Scientist: The target is a MIF4G domain-containing protein from Oxyuridae, or possibly one domain of it: MSENRKQQLQVDALGVLSGIPAEKLADHLHQRWLSDECFYRLPAMILAHLYRVDESDGTLMSCCLMHLLSDFRARDSIRKTSPLMFRNSVKVLAEMFSVYRNFDAVVSECLNVPLFVSLQMLADKTASEKDIQVLAEILSSHGILLSTVKPKLCDDLVIQVRNHLCDSNFTSTTRRLLLKINDLWTYNWELDSAPECILSFYGKTSKEPEEVEPKPQKRFQYMEQESVV

The starting binder is a nanobody, numbered sequentially rather than by an antibody scheme: QVQLVESGGGLVQPGGSLRLSCAASGFDIEFGVFNWYRQVPGQGLEWVTSILPNIFTLYADSVKGRFTVSRDNPKSTVSLQMNSLKPEDTGVYYCMARKPLSREPQHWGQGTQVTVSS

Predicted complex (target, then binder):
Amino acid sequence: MSENRKQQLQVDALGVLSGIPAEKLADHLHQRWLSDECFYRLPAMILAHLYRVDESDGTLMSCCLMHLLSDFRARDSIRKTSPLMFRNSVKVLAEMFSVYRNFDAVVSECLNVPLFVSLQMLADKTASEKDIQVLAEILSSHGILLSTVKPKLCDDLVIQVRNHLCDSNFTSTTRRLLLKINDLWTYNWELDSAPECILSFYGKTSKEPEEVEPKPQKRFQYMEQESVV
Amino acid sequence: QVQLVESGGGLVQPGGSLRLSCAASGFDIEFGVFNWYRQVPGQGLEWVTSILPNIFTLYADSVKGRFTVSRDNPKSTVSLQMNSLKPEDTGVYYCMARKPLSREPQHWGQGTQVTVSS
Repeated sequence: MSENRKQQLQVDALGVLSGIPAEKLADHLHQRWLSDECFYRLPAMILAHLYRVDESDGTLMSCCLMHLLSDFRARDSIRKTSPLMFRNSVKVLAEMFSVYRNFDAVVSECLNVPLFVSLQMLADKTASEKDIQVLAEILSSHGILLSTVKPKLCDDLVIQVRNHLCDSNFTSTTRRLLLKINDLWTYNWELDSAPECILSFYGKTSKEPEEVEPKPQKRFQYMEQESVV
Repeated sequence: QVQLVESGGGLVQPGGSLRLSCAASGFDIEFGVFNWYRQVPGQGLEWVTSILPNIFTLYADSVKGRFTVSRDNPKSTVSLQMNSLKPEDTGVYYCMARKPLSREPQHWGQGTQVTVSS
């Protein structure tokens, strides 16, 4: 199914849902984003789409924001009850922050503390391997944005990633993700600007590779002297 | 029909305090982003503070630590407590309400005058 057909089906589904009260729809989105670890992109995609086509419902937008902020206020309780639900809430917060950054600067500014506090929790002393994996995924997807908004706090997160790489006994798959975050940070969150050997390590190939000047060959000549005697 | 009515302005000496109130009708304050702006003589509108539906707040650097915004959803009011007032705080203060991430209309009050002078 083509991407255009998938987008049209999503728009058609939203049209069918237009009869549902905004508060109920927000509640359904909220229940789903906490319980389903794969759902985290959809609420942000839906709200951004509705805003772009000038079909946004102010009550829907406000109710989703209230749920997002309520998750943050309850973050310690949510994490104690279900680390999965906590990880999901942070993933949604990051996606929603990206939307507000583009379209509502006042709200995005207010979300800076909730976002960075939540990200720091994913890397704290009690963080599980899955918590660190989610942090790495968020940094991989949003690192440019995060470093632009709060460069010092973003650097602090990368330092926490380095500490876990050094101190924690994680699987090689997780360690590879943490190494990738350090490489991304080094190359200003644009891995395509990294040397080809780094791209190859992570299985990426640059579309426009850097022009490589030939290096002169260095040859060592050993002079052997025959001694006679 | 949405109406925002500011009150609580007046004349106060430097270092004094005032509490402004914004009473909303026809707008469900529980779901709104509320903002205070001020018109300083000889300047355009200046943003002062914002408060989100779940009481998160943001302040202009010039008022941080001196001003506090709050909301009382049952009474449909938003308040601005202004302490340690300075002559440069003089101006007409406007309340503005909108929905987050929305192209719905912004709603403005009529303003209330705050004058800080001896």

Where do they meet?

Colleague: On a mostly helical surface. The nanobody's CDR1 lies against the target's Ser62, Cys63 and Met66, its CDR2 near Leu69 and Cys110, and its CDR3 among Leu47, Tyr51, Met61, Tyr100 and Phe103, with acidic loop residues nearby. All structures and outcomes here come from computation, not experiment.

Scientist: The first round puts arginine in place of Phe31 and alanine in place of Ser102 in the binder. What happens?

Colleague: Phe31 rests on the target's Glu23, Ser62, Cys63 and Met66, with a backbone hydrogen bond to Ser62, while Ser102 only grazes Tyr51, Ser56 and Gly58. The modelled interaction gets much weaker, and no reliable pose emerges. A charged chain may suit that largely uncharged patch poorly, but either mutation could be responsible.

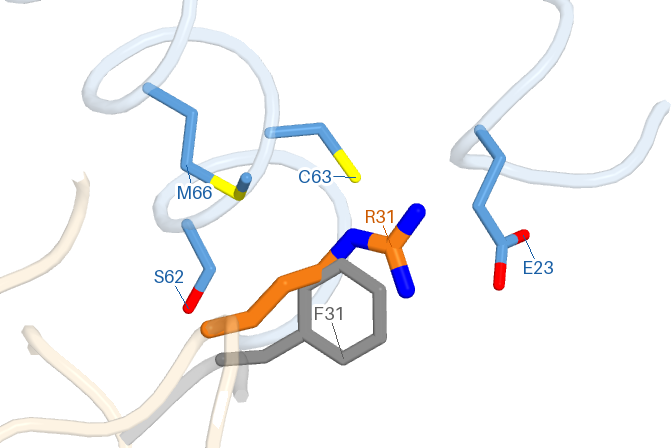
Arginine in place of Phe31 near the target's Glu23, Ser62, Cys63 and Met66, with the old side chain gray, the new one orange and target residues blue. In every panel, a dashed line is a polar contact in that particular model; the discussion ignores those that don't recur across predictions.

Scientist: What about glycine in place of Phe31, with valine in place of Thr57?

Colleague: Phe31 has the contacts just described, and Thr57 hardly reaches the target's Cys110. This variant is expected to be a far weaker binder, and it cannot be placed with confidence. Losing the ring's packing is the likelier cause, though the valine isn't tested separately.

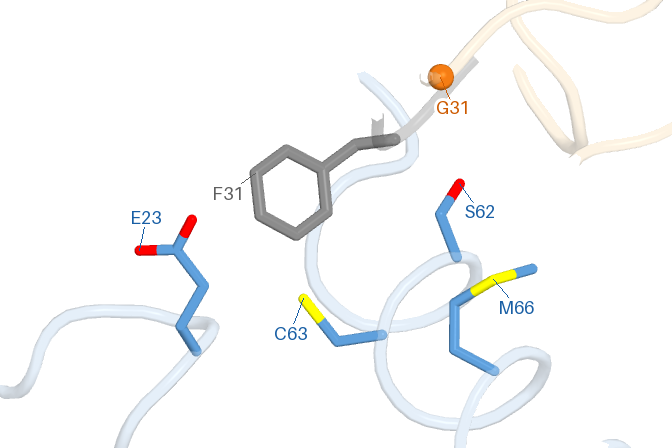
Glycine in place of Phe31, with the target's Glu23, Ser62, Cys63 and Met66.

Scientist: And tyrosine in place of Phe31, alone?

Colleague: That adds a hydroxyl to the ring lying over the target's Met66. The modelled interaction gets stronger, making this the current lead. Tyr31 keeps the backbone bond to Ser62 and the packing against Ser62, Cys63 and Met66. An aromatic ring seems to suit the patch, but no new contact in this model explains the gain.

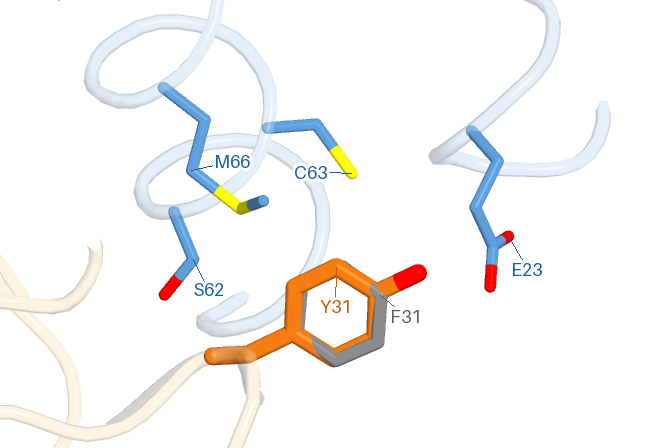
Tyrosine in place of Phe31, with the target's Glu23, Ser62, Cys63 and Met66.

Scientist: With Tyr31 carried forward, how does leucine in place of Pro100 fare in CDR3?

Colleague: The proline sits against the target's Ser62 and Leu65. With leucine, the design is expected to be a weaker binder than the current lead. Leu100 touches Val107 and forms a backbone hydrogen bond to Ser62, but the pose shifts. Some contacts appear elsewhere, while the binder's Tyr31 loses its bond to Ser62 and its Asn54 leaves Leu69. Proline restricts the backbone, so it probably holds the loop in a shape that fits.

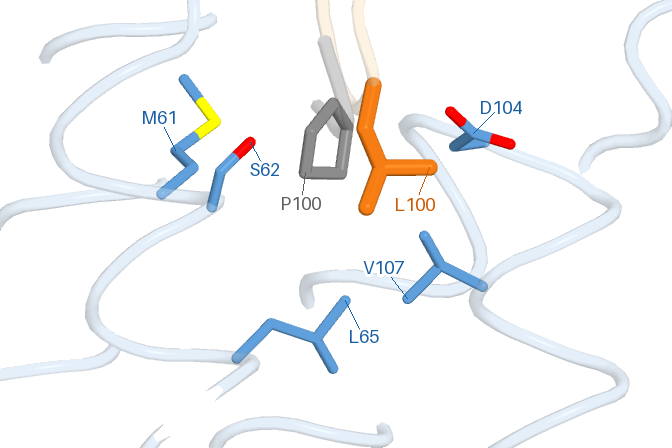
Leucine in place of Pro100, with the target's Met61, Ser62, Leu65, Asp104 and Val107.

Scientist: Suppose leucine in place of Pro100 comes with leucine in place of Arg103.

Colleague: Alongside the proline's packing, that involves an arginine which lies against the target's Tyr51 and Asp54, hydrogen-bonding to the backbone of the first and forming a salt bridge with the second. The modelled interaction gets much weaker, leaving no dependable pose. The drop exceeds that for Leu100 alone, suggesting that the arginine's polar contacts matter.

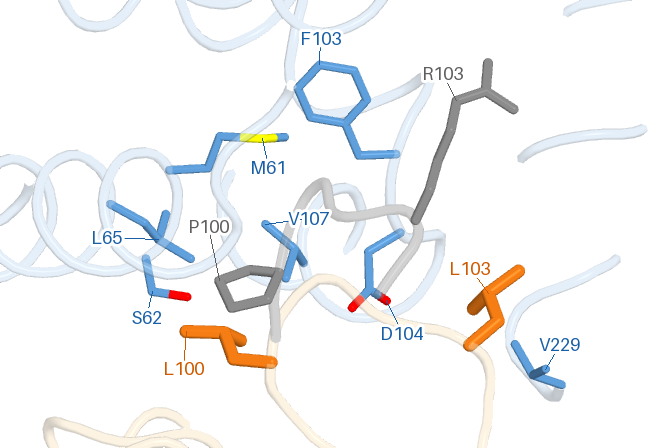
Leucines in place of Pro100 and Arg103, with the target's Met61, Ser62, Leu65, Phe103, Asp104 and Val107.

Scientist: What does methionine in place of Leu101 do?

Colleague: Leu101 occupies a hydrophobic pocket formed by the target's Leu47, Tyr51, Met61, Val99, Tyr100 and Phe103, and its backbone bonds to Asp104. The modelled interaction stays about the same, so the current lead keeps leucine. Methionine reproduces all those contacts, presumably because it is nonpolar, similar in size and flexible.

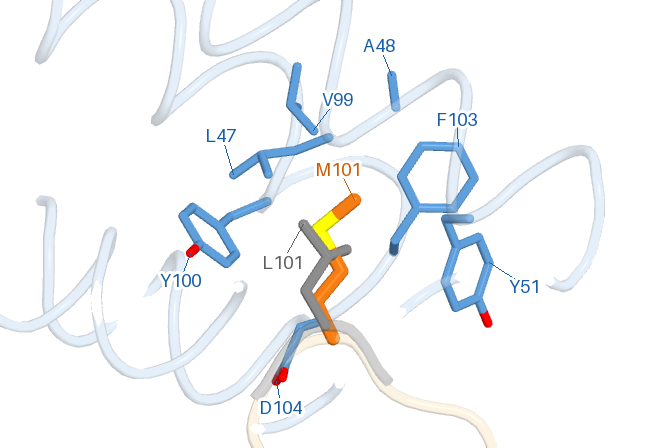
Methionine in place of Leu101, among the target's Leu47, Tyr51, Val99, Tyr100, Phe103 and Asp104.

Scientist: How about isoleucine in place of Pro53, together with tyrosine in place of Pro100?

Colleague: Pro53, in CDR2, touches the target's Met66, and Pro100 touches Ser62 and Leu65. A much weaker binder is expected, with no trustworthy placement. Swapping both prolines for bulkier residues could disturb two loops at once, though their shares can't be separated.

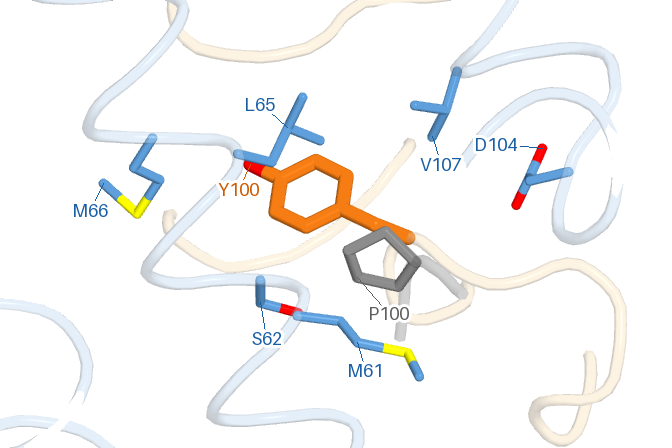
Tyrosine in place of Pro100, with the target's Met61, Ser62, Leu65, Met66, Asp104 and Val107.

Scientist: And just valine in place of Pro100?

Colleague: Valine is close in size to the proline packed against the target's Ser62 and Leu65. The modelled interaction gets far weaker, and the pose is uncertain. Together with the leucine result, this suggests that the position depends on proline's ring and backbone geometry more than on simple hydrophobicity.

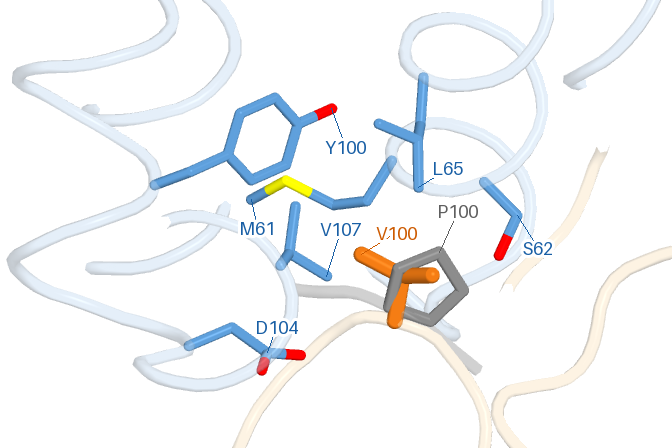
Valine in place of Pro100, with the target's Met61, Ser62, Leu65, Tyr100, Asp104 and Val107.

Scientist: What comes of tyrosine in place of Leu101?

Colleague: This is the leucine in the pocket, beside the target's aromatic Tyr51, Tyr100 and Phe103. The variant is expected to be a much weaker binder, and no convincing complex forms. The pocket takes leucine or methionine, so a rigid ring with a polar tip is probably too large or the wrong shape.

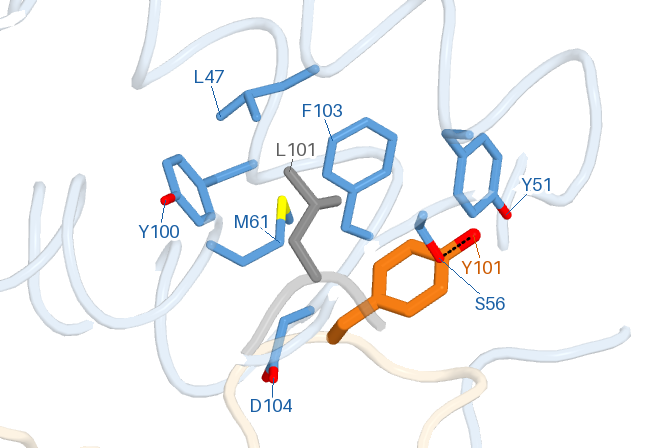
Tyrosine in place of Leu101, with the target's Leu47, Tyr51, Met61, Tyr100, Phe103 and Asp104.

Scientist: Over in CDR2, what about tryptophan in place of Phe56?

Colleague: Phe56 leans on the target's Leu69, Phe72 and Pro114. The modelled interaction gets weaker. Tryptophan keeps those partners, adds Arg73, Cys110 and Val113, and hydrogen-bonds to the backbone of Cys110, although the binder's Glu30 loses touch with Met66. The contacts don't explain the decline, and touching more of the target is evidently no guarantee of a gain.

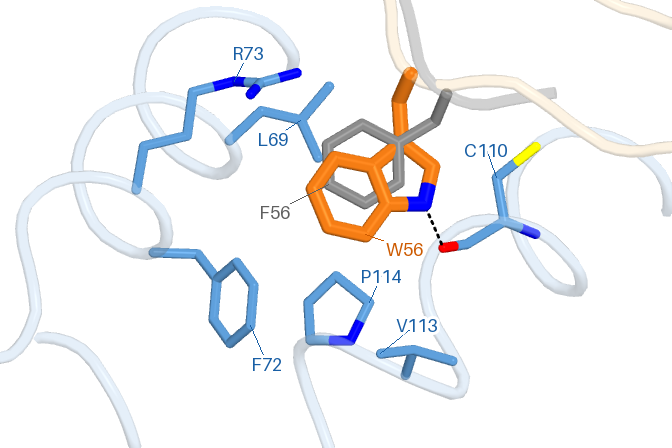
Tryptophan in place of Phe56, with the target's Leu69, Phe72, Arg73, Cys110, Val113 and Pro114.

Scientist: Does asparagine in place of Ser102 change anything?

Colleague: The serine only brushes the target's Tyr51, Ser56 and Gly58. With asparagine, the modelled interaction gets much weaker and yields no reliable pose. Such light contacts don't account for that. Perhaps serine supports the turn next to the binder's Leu101, or there is little room for more.

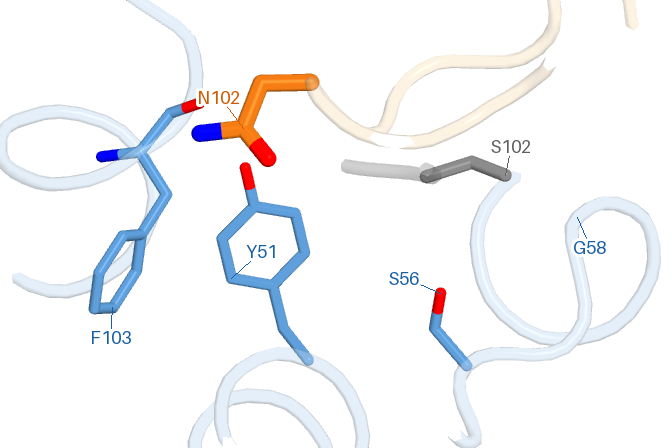
Asparagine in place of Ser102, laid onto the earlier design's pose near the target's Tyr51, Ser56, Gly58 and Phe103.

Scientist: What if the binder has aspartate in place of Tyr31 and valine in place of Ile55?

Colleague: Tyr31 covers the target's Ser62, Cys63 and Met66, whereas Ile55 scarcely meets Arg73. The pair is expected to give a far weaker binder, without a credible placement. Aspartate removes the ring and brings negative charge near the target's Glu23. That is a plausible cause, though the valine may contribute.

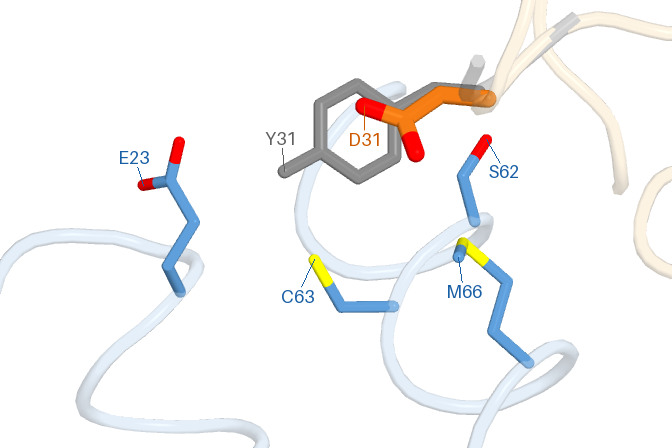
Aspartate in place of Tyr31, laid onto the earlier design's pose near the target's Glu23, Ser62, Cys63 and Met66.

Scientist: And aspartate in place of Leu101, with asparagine in place of Ser102?

Colleague: Leu101 fills the target's hydrophobic pocket, and Ser102 makes only glancing contact beside it. The modelled interaction gets much weaker, again with no settled pose. Burying a charge among nonpolar residues is usually costly, but the asparagine causes a large drop by itself, so this round can't isolate the aspartate.

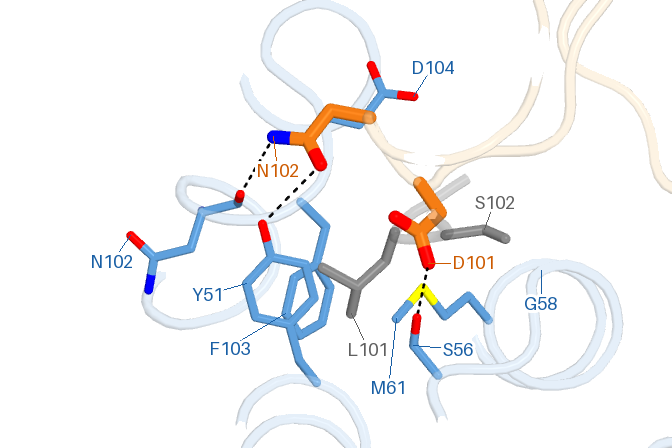
Aspartate in place of Leu101 and asparagine in place of Ser102, with the target's Tyr51, Ser56, Gly58, Met61, Phe103 and Asp104.

Scientist: How does tyrosine in place of Arg103 compare?

Colleague: The arginine has its salt bridge to the target's Asp54 and its hydrogen bond to the Tyr51 backbone. The tyrosine version is expected to be a weaker binder. It still packs against both residues but makes neither polar link, so this acidic edge probably prefers a positively charged hydrogen-bond donor.

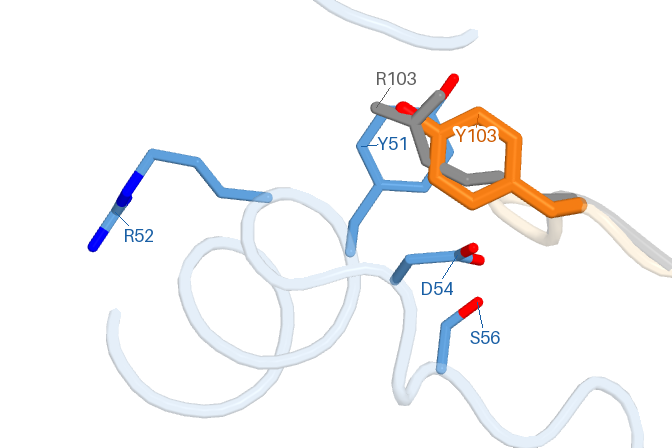
Tyrosine in place of Arg103, with the target's Tyr51, Arg52, Asp54 and Ser56.

Scientist: What happens with aspartate in place of Asn54 and threonine in place of Phe56?

Colleague: The binder's Asn54 touches the target's Leu69 and bonds to the backbone of Met66, while Phe56 lies on Leu69, Phe72 and Pro114. The modelled interaction gets stronger, and this becomes the current lead. The binder's new Asp54 stays against Leu69 and forms a salt bridge with the target's Arg73. Thr56 hydrogen-bonds to that same arginine and touches Cys110. Engaging Arg73 seems to outweigh the lost aromatic packing, but neither mutation can be credited alone.

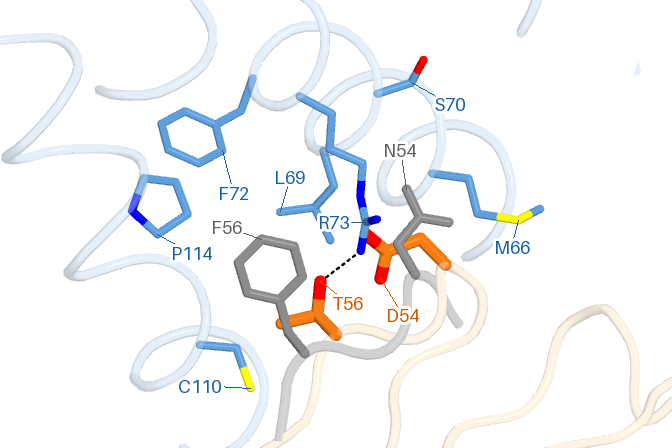
Aspartate in place of Asn54 and threonine in place of Phe56, with the target's Met66, Leu69, Phe72, Arg73, Cys110 and Pro114.

Scientist: Building on that design, what does valine in place of Leu58 do?

Colleague: Leu58 rests against the target's Glu109 and Cys110. The modelled interaction is essentially unchanged, and the current lead stands. Valine reaches both residues too, so the extra length of leucine appears to add little.

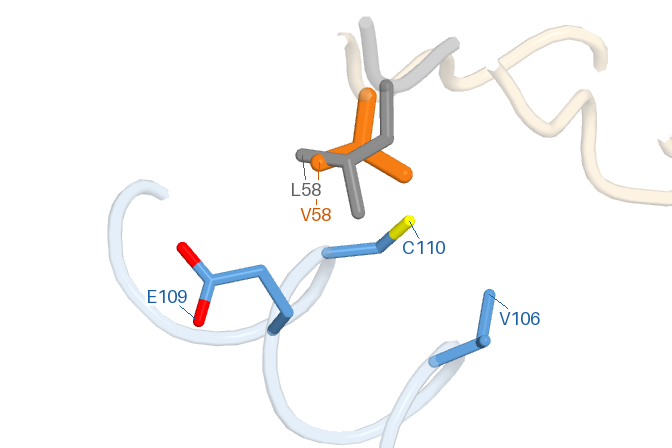
Valine in place of Leu58, with the target's Val106, Glu109 and Cys110.

Scientist: And methionine in place of Leu101, now that CDR2 has changed?

Colleague: Leucine still occupies the same pocket, its backbone bonded to the target's Asp104. The variant is expected to be neither a stronger nor a weaker binder to any real degree, so leucine stays. Methionine again keeps every contact, suggesting that either flexible, nonpolar chain fits.

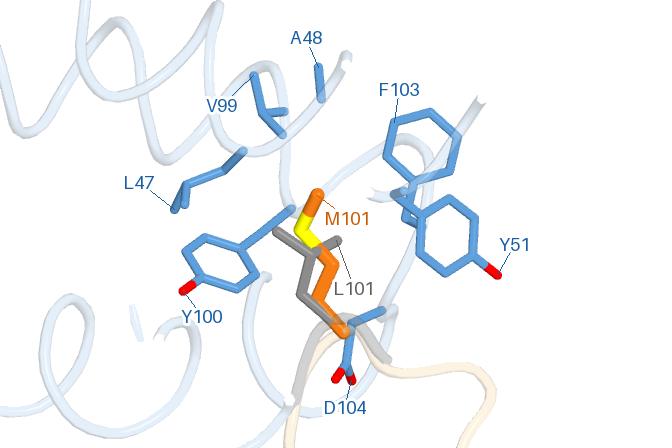
Methionine in place of Leu101, with the target's Leu47, Tyr51, Val99, Tyr100, Phe103 and Asp104.

Scientist: Which design comes out best overall?

Colleague: The one with tyrosine in place of Phe31, aspartate in place of Asn54 and threonine in place of Phe56. It is expected to be a much stronger binder than the starting nanobody, and its interface is confidently predicted. In this model, Tyr31 also hydrogen-bonds to the target's Glu23, while the binder's Arg103 keeps its bond to Tyr51 but only packs against the target's Asp54.

Its sequence is: QVQLVESGGGLVQPGGSLRLSCAASGFDIEYGVFNWYRQVPGQGLEWVTSILPDITTLYADSVKGRFTVSRDNPKSTVSLQMNSLKPEDTGVYYCMARKPLSREPQHWGQGTQVTVSS

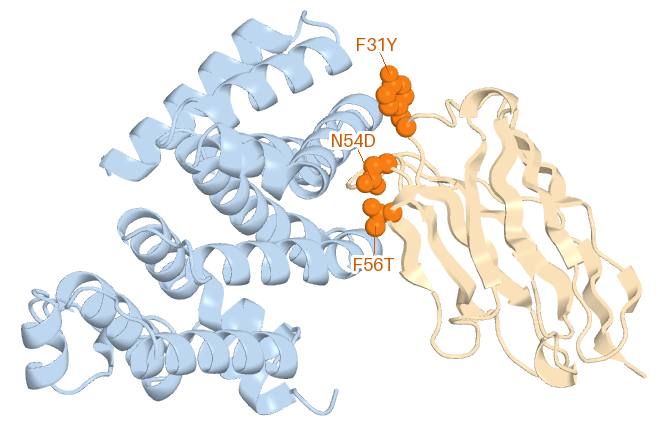
The whole final complex, with the target pale blue, the binder pale orange and the side chains that differ from the start as orange spheres.

Scientist: So what does this target want from a binder?

Colleague: The predictions favor an aromatic ring at binder position 31, preferably tyrosine, over the target's Ser62, Cys63 and Met66. In CDR2, they favor aspartate at 54 and threonine at 56 together, facing the target's Arg73, with leucine or valine at 58. In CDR3, they favor proline at 100, leucine or methionine at 101 for the hydrophobic pocket, serine kept at 102 and arginine at 103 beside the acidic loop.

They argue against replacing the binder's Pro100 or Arg103, and against tyrosine at 101, asparagine at 102 or tryptophan at 56. Glycine or a charge at 31, and aspartate at 101, also look unfavorable, though those appear only alongside other mutations.